# Side-chain edits in a minibinder against a Nocardia Suppressor of fused-like protein

The site on this Suppressor of fused-like domain-containing protein from Nocardia poses a mixed chemical problem. A methionine, leucines and tyrosines offer nonpolar surface across strands and loops, but charged side chains and polar backbone groups lie among them. A binder has to cover the greasy parts without leaving polar groups buried and unpaired.

Target sequence: MKFYKIYPECPAGFEGVEWDESFDPPRQISAHLIFAAPVFAELITSYGGAFAVTEPLAEALAKSGLTGFQFGPLSGEISPDLSKDTPPFEIPALRGLVITGRALADDFGVKMLGLLILSERAVDFLTMRNESFGKYVYELS

Starting minibinder, 78 residues: MTKEELIELLEEIGSDEFVKVAKKEFEKGATLEEILEAFKDAYIQAYGSFEEFKKAFNENPDDFGDKEAAKIFIKLEK

At the start, binder helix 2 meets target Glu21 and Asp24 with lysines and rests against target Met112 and Leu113. Helix 3 shares that nonpolar patch and also reaches target Lys5, Tyr7, Thr45, Tyr47, Gly114 and Leu115. Every structure and every effect on binding here comes from computation, not experiment. Each variant is built on the best design so far, called the parent.

1. I44W replaces an isoleucine on binder helix 3 that lies against target Tyr7. Following I44W, this binder is predicted to bind the target more weakly. No reliable bound structure emerges, so the new contacts are unknown. An indole could in principle stack on a tyrosine, but it may need more room than this spot offers. Ile44 stays.

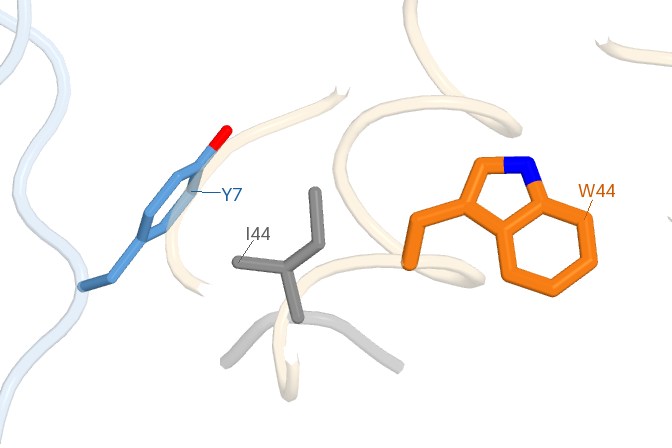
I44W beside target Tyr7, with the old side chain in gray, the new one in orange and the target in blue. The close-ups each come from a single predicted structure, whose polar contacts are dashed; only those that persist from model to model count as bonds in the text.

2. Q45T/A46R changes neighbors on helix 3. Binder Gln45 touches target Thr45 and hydrogen-bonds to the backbone of target Gly114, while binder Ala46 touches target Tyr47. The modelled complex between the target and the Q45T/A46R variant is tighter than the parent's. The new threonine only grazes target Tyr7, Pro8, Cys10 and Thr45, whereas the arginine lies against target Tyr47 and hydrogen-bonds to its backbone. That bond may offset the one lost, but neither edit can be credited separately. Both pass into the new parent.

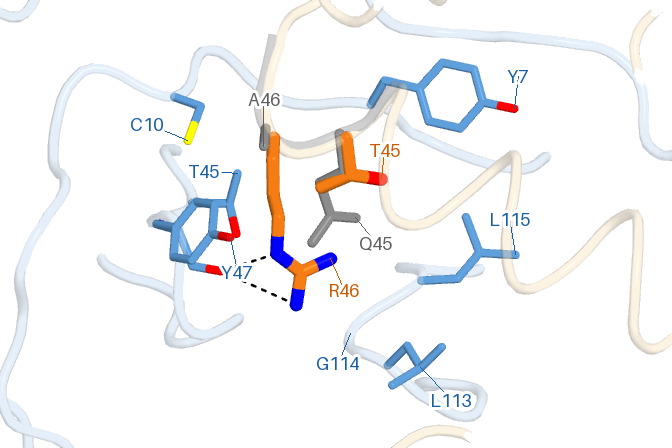
Q45T/A46R with target Tyr7, Cys10, Thr45, Tyr47 and Leu113 through Leu115.

3. F73L alters a phenylalanine on binder helix 5 that has no lasting contact with the target. The F73L variant is predicted to bind about as strongly as the parent. Leucine makes no regular contact either, which probably explains the indifference. The edit is not kept.

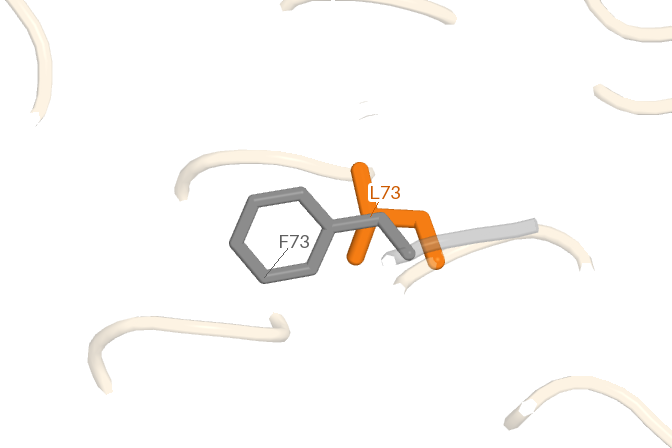
F73L, with no target residue near enough to draw.

4. V21I/I44F enlarges two nonpolar binder residues: Val21 on helix 2, which in this parent touches target Met112 and Leu113, and Ile44, which touches target Tyr7. Status of V21I/I44F: predicted affinity greatly diminished versus the parent. The variant cannot be placed on the target with confidence. Crowding by a ring at position 44 would agree with the tryptophan result, although the extra carbon at position 21 could also contribute. Both edits are dropped.

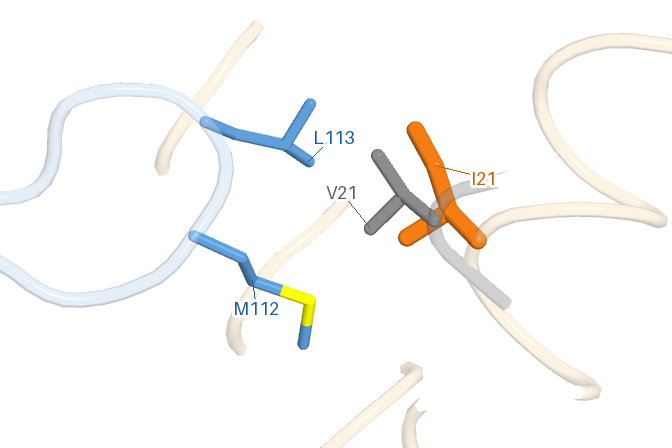
The V21I edit of the pair, with target Met112 and Leu113.

5. T45I edits binder Thr45, which only brushes target Tyr7, Pro8, Cys10 and Thr45. Following T45I, this binder is expected to bind about as strongly as before. Isoleucine keeps the branched shape, gives up the hydroxyl and settles against target Tyr7. The added nonpolar contact brings no clear benefit, and the parent keeps threonine.

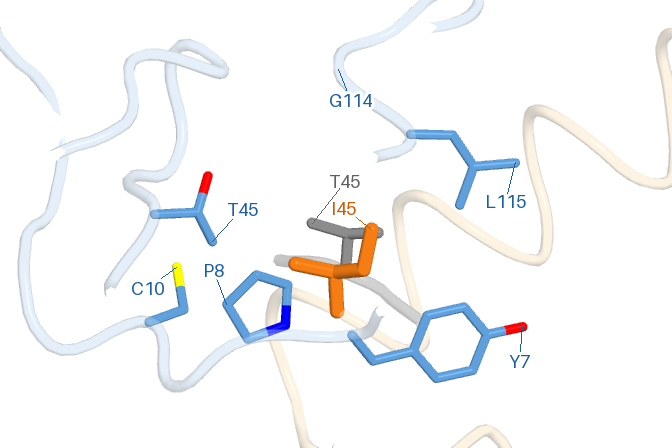
T45I among target Tyr7, Pro8, Cys10, Thr45, Gly114 and Leu115.

6. D41Y replaces binder Asp41 on helix 3, which forms a salt bridge with target Lys5, hydrogen-bonds to target Tyr7, and rests on that tyrosine and target Leu115. The complex between the target and the D41Y variant is computed to be far less tight than the parent's. Its geometry is uncertain. Tyrosine is neutral and much larger, so it probably forfeits the charge pairing while fitting poorly into the aspartate's space. Asp41 stays.

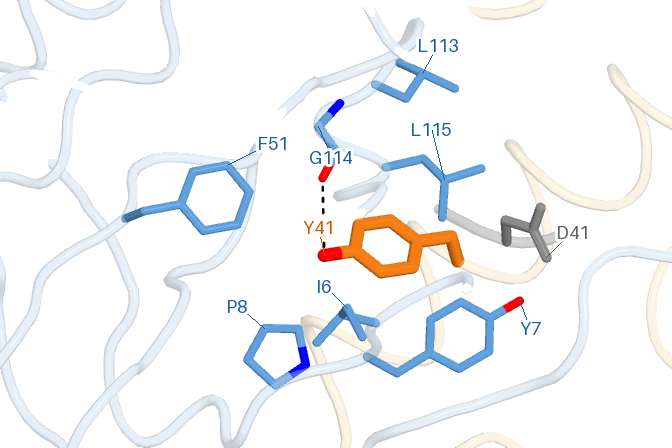
D41Y with nearby target residues, including Ile6, Tyr7, Phe51 and Leu115.

7. T45Y puts an aromatic ring in place of binder Thr45, with its light contacts to target Tyr7, Pro8, Cys10 and Thr45. By prediction, the T45Y variant probably binds less strongly. There is no dependable structure to inspect. Since threonine and isoleucine perform alike here, the ring's size or shape is a likelier obstacle than its nonpolar surface. The parent is unchanged.

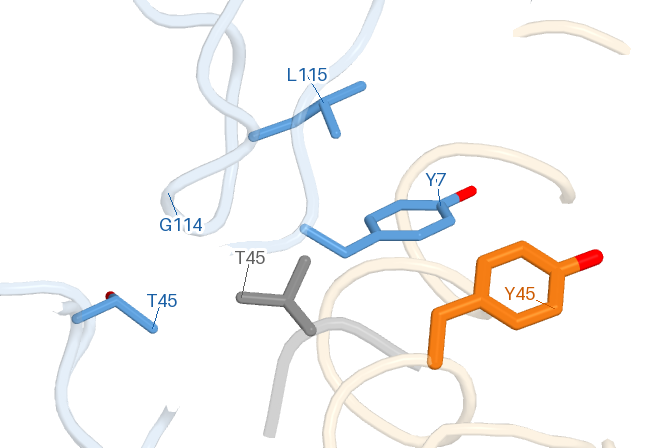
T45Y laid onto the parent's pose, with target Tyr7, Thr45, Gly114 and Leu115.

8. D41W returns to the binder aspartate that engages target Lys5, Tyr7 and Leu115. Status of D41W: computed affinity sharply diminished versus the parent. Again the bound arrangement is unresolved. Both aromatic replacements remove a negative charge and add bulk, so they suggest that a compact carboxylate suits this position without showing which property matters more. The edit is discarded.

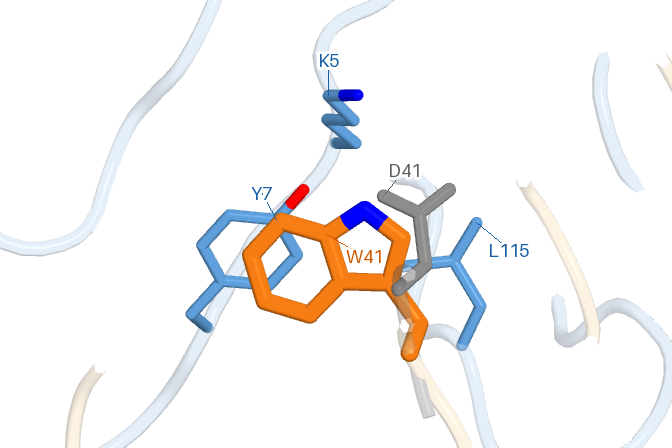
D41W overlaid on the parent's pose, with target Lys5, Tyr7 and Leu115.

9. E25F changes binder Glu25 on helix 2, which leans on target Met112 and sits near the like charge of target Asp24. Following E25F, this binder is predicted to bind much more weakly. Removing a repulsion and offering methionine an aromatic partner is chemically plausible, yet no trustworthy placement results. The rigid ring may fit worse than the flexible glutamate, but there are no contacts to confirm this. Glu25 stays.

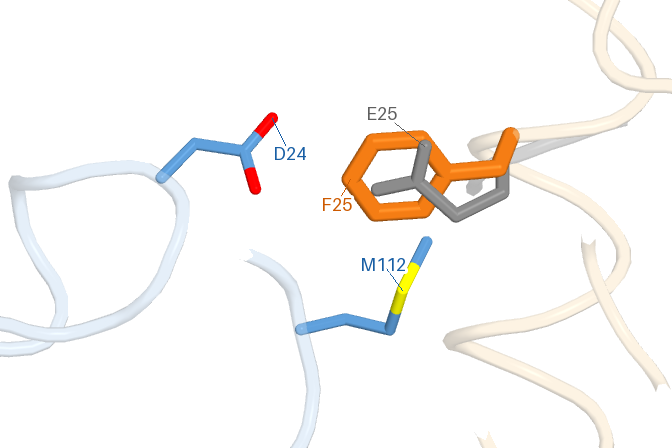
E25F superposed on the parent's pose, with target Asp24 and Met112.

10. R46V shortens binder Arg46, which touches target Tyr47 and hydrogen-bonds to its backbone. The modelled complex between the target and the R46V variant is about as tight as the parent's. Valine retains the contact with the tyrosine, though its side chain cannot donate a hydrogen bond. In this parent, then, that bond seems to add little beyond what a compact nonpolar group supplies. Arginine is carried forward.

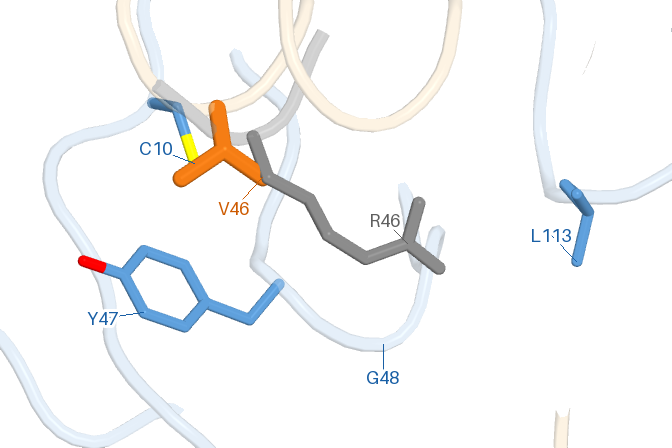
R46V with target Cys10, Tyr47, Gly48 and Leu113.

11. A38G removes the methyl group of binder Ala38, on helix 3, which presses on target Met112. The A38G variant is predicted to bind much more strongly. Glycine itself hardly meets the methionine, but binder Phe39 now reaches it, and binder Arg46 gains a hydrogen bond to the backbone of target Leu113. The salt bridge from binder Lys24 to target Asp24 is lost. Glycine usually costs helix stability, but here the missing methyl may let the helix seat better and improve its neighbors' contacts. This variant becomes the parent.

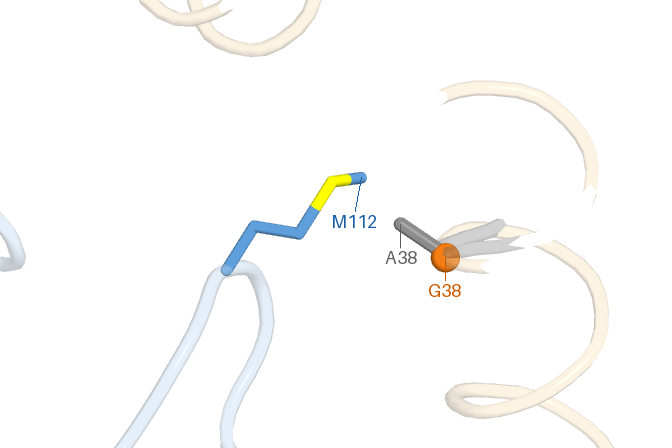
A38G beside target Met112.

12. I35V trims binder Ile35 on helix 3, now only in glancing contact with target Met112. Status of I35V: predicted affinity improved over the parent. Valine touches the methionine just as lightly, so the contacts do not explain the gain. Position 35 lies about a helical turn from Gly38, and less bulk along this face may ease the fit. Val35 joins the parent.

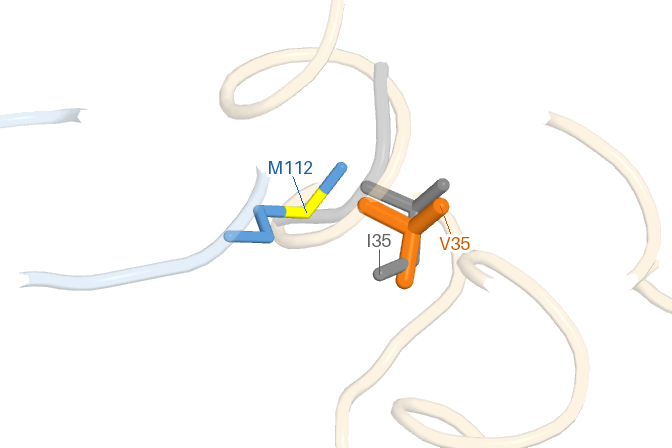
I35V beside target Met112.

13. E52A removes a negative charge from binder helix 4, where Glu52 has no persistent target partner. Following E52A, this binder is computed to bind about as strongly as before. Alanine also finds no partner, suggesting that this charge matters little to the interface. Glu52 is retained.

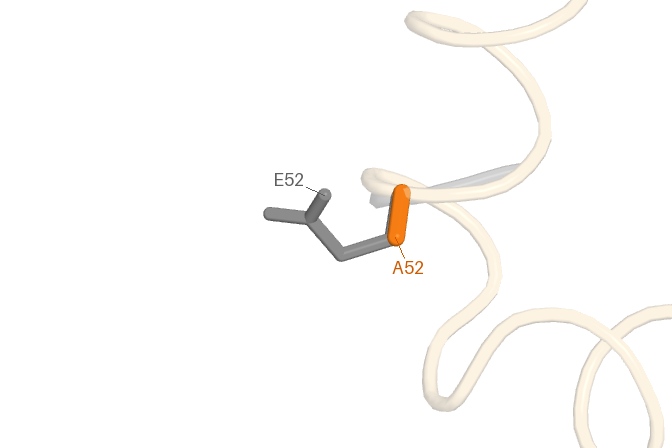
E52A, with no target residue within drawing distance.

14. R46L replaces binder Arg46, which now hydrogen-bonds to the backbones of target Tyr47 and Leu113 while resting on that tyrosine. The complex between the target and the R46L variant is predicted to be far less tight than the parent's. Leucine still touches target Tyr47, but the hydrogen bonds disappear, as does a contact between the binder's own Tyr47 and target Tyr47. Valine's neutral result belongs to an earlier parent without the Leu113 bond, so arginine has probably become more valuable since A38G. It stays.

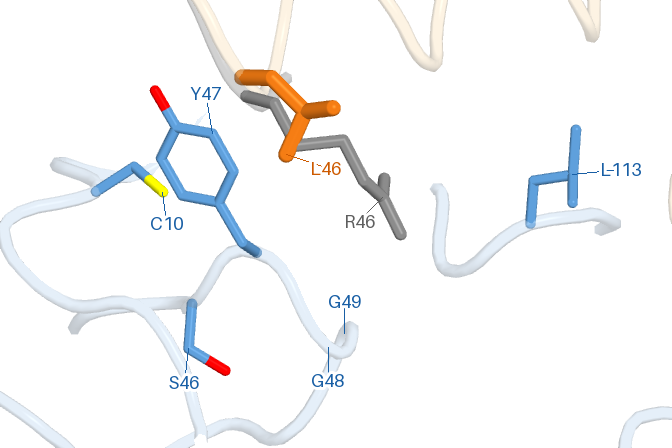
R46L with target Cys10, Ser46, Tyr47, Gly48, Gly49 and Leu113.

15. R46Y exchanges the same arginine, bonded to the target backbone at Tyr47 and Leu113, for a ring bearing a hydroxyl. The R46Y variant is expected to bind much less strongly. The new tyrosine lies against target Tyr47 but makes neither hydrogen bond. A lone hydroxyl apparently cannot stand in for a guanidinium group, which offers several donors on a flexible arm. The parent stands.

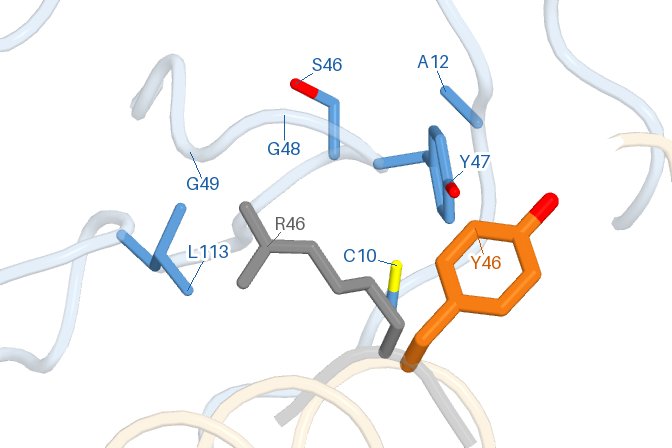
R46Y with target Cys10, Ala12, Ser46 through Gly49, and Leu113.

16. E27D shortens binder Glu27, which belongs to helix 2 but does not consistently touch the target. Status of E27D: modelled affinity roughly retained from the parent. Aspartate keeps the charge and likewise has no stable contact, so side-chain length seems unimportant here. The edit is not adopted.

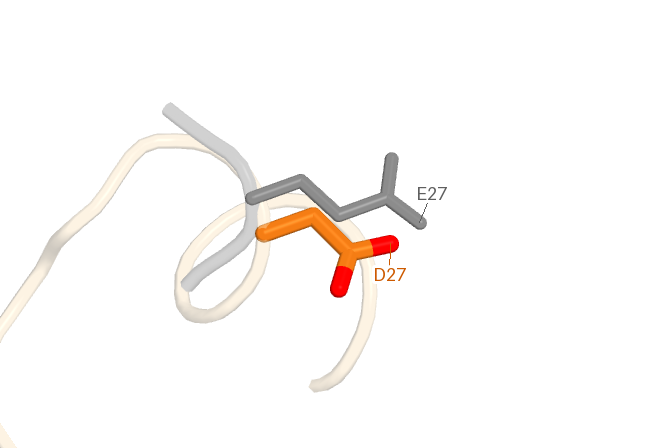
E27D, with no target residue close enough to show.

17. F64M swaps a ring for a flexible thioether at Phe64, a binder loop residue without sustained target contact. Following F64M, predicted binding is about as strong as before. Methionine establishes no regular contact either, consistent with a position outside the working interface. Phe64 stays.

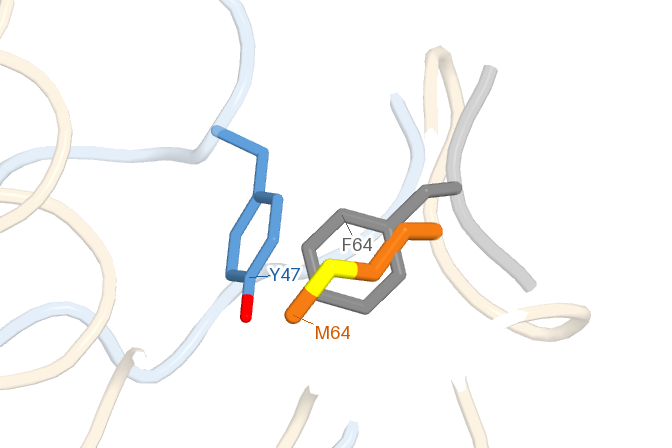
F64M with target Tyr47.

18. F18L/R46Q changes binder Phe18 on helix 2, which skims target Leu113, and binder Arg46, with its bonds to the backbones of target Tyr47 and Leu113. The computed complex between the target and the F18L/R46Q variant is far less tight than the parent's. Leu18 makes fuller contact with target Leu113. Gln46 touches target Tyr47 without either hydrogen bond, and binder Tyr47 again loses contact with that residue. Glutamine may be too short to span the backbone groups, in keeping with the other losses at position 46, but F18L cannot be excluded as a cause. Neither edit is kept.

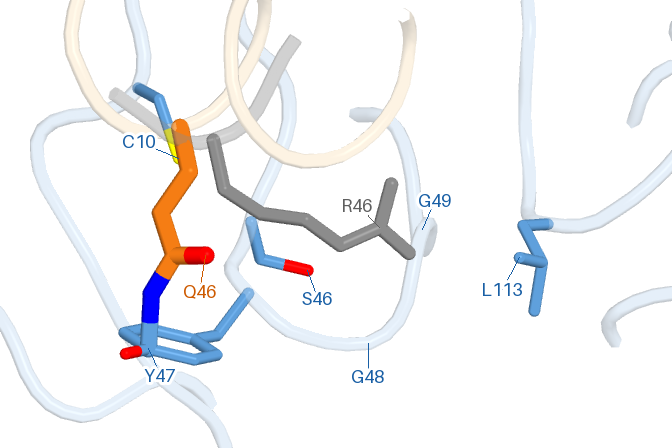
The R46Q edit of the pair, with target Cys10, Ser46 through Gly49, and Leu113.

The best design overall is variant 12, which carries I35V/A38G/Q45T/A46R. It is predicted to bind far more strongly than the starting design, and its interface is modelled with confidence.

Final sequence: MTKEELIELLEEIGSDEFVKVAKKEFEKGATLEEVLEGFKDAYITRYGSFEEFKKAFNENPDDFGDKEAAKIFIKLEK

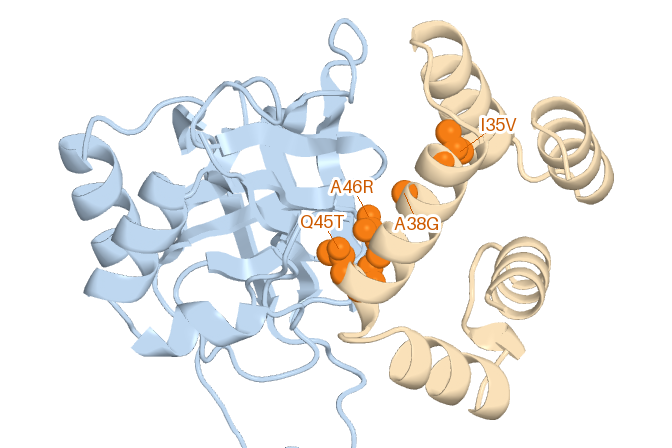
The whole final complex, with the target in pale blue, the binder in pale orange and the side chains that differ from the start as orange spheres.

The predictions favor a binder whose helix 3 combines small residues facing target Met112 with well-placed polar groups. Glycine at binder position 38 and valine at 35 appear to leave room for the methionine, while binder Val21, Phe39 and Ala42 cover the patch it forms with target Leu113. In that setting, position 46 favors arginine, which reaches the target backbone at Tyr47 and Leu113. Position 41 favors aspartate, paired with target Lys5 and Tyr7. Isoleucine suits position 44, and either threonine or isoleucine suits 45 in the parent where they are compared. Salt bridges from binder Lys20, Lys28 and Glu37 to target Glu21, Asp24 and Lys5, respectively, complete the modelled interface, though no variant tests them.

The predictions disfavor the aromatic replacements tried at binder positions 25, 41, 44 and 45 and, once Gly38 is present, residues at 46 that keep the tyrosine contact but surrender the backbone bonds. Edits away from the contact surface change little. On this target, close fit and satisfied polar groups appear to count for more than added nonpolar bulk.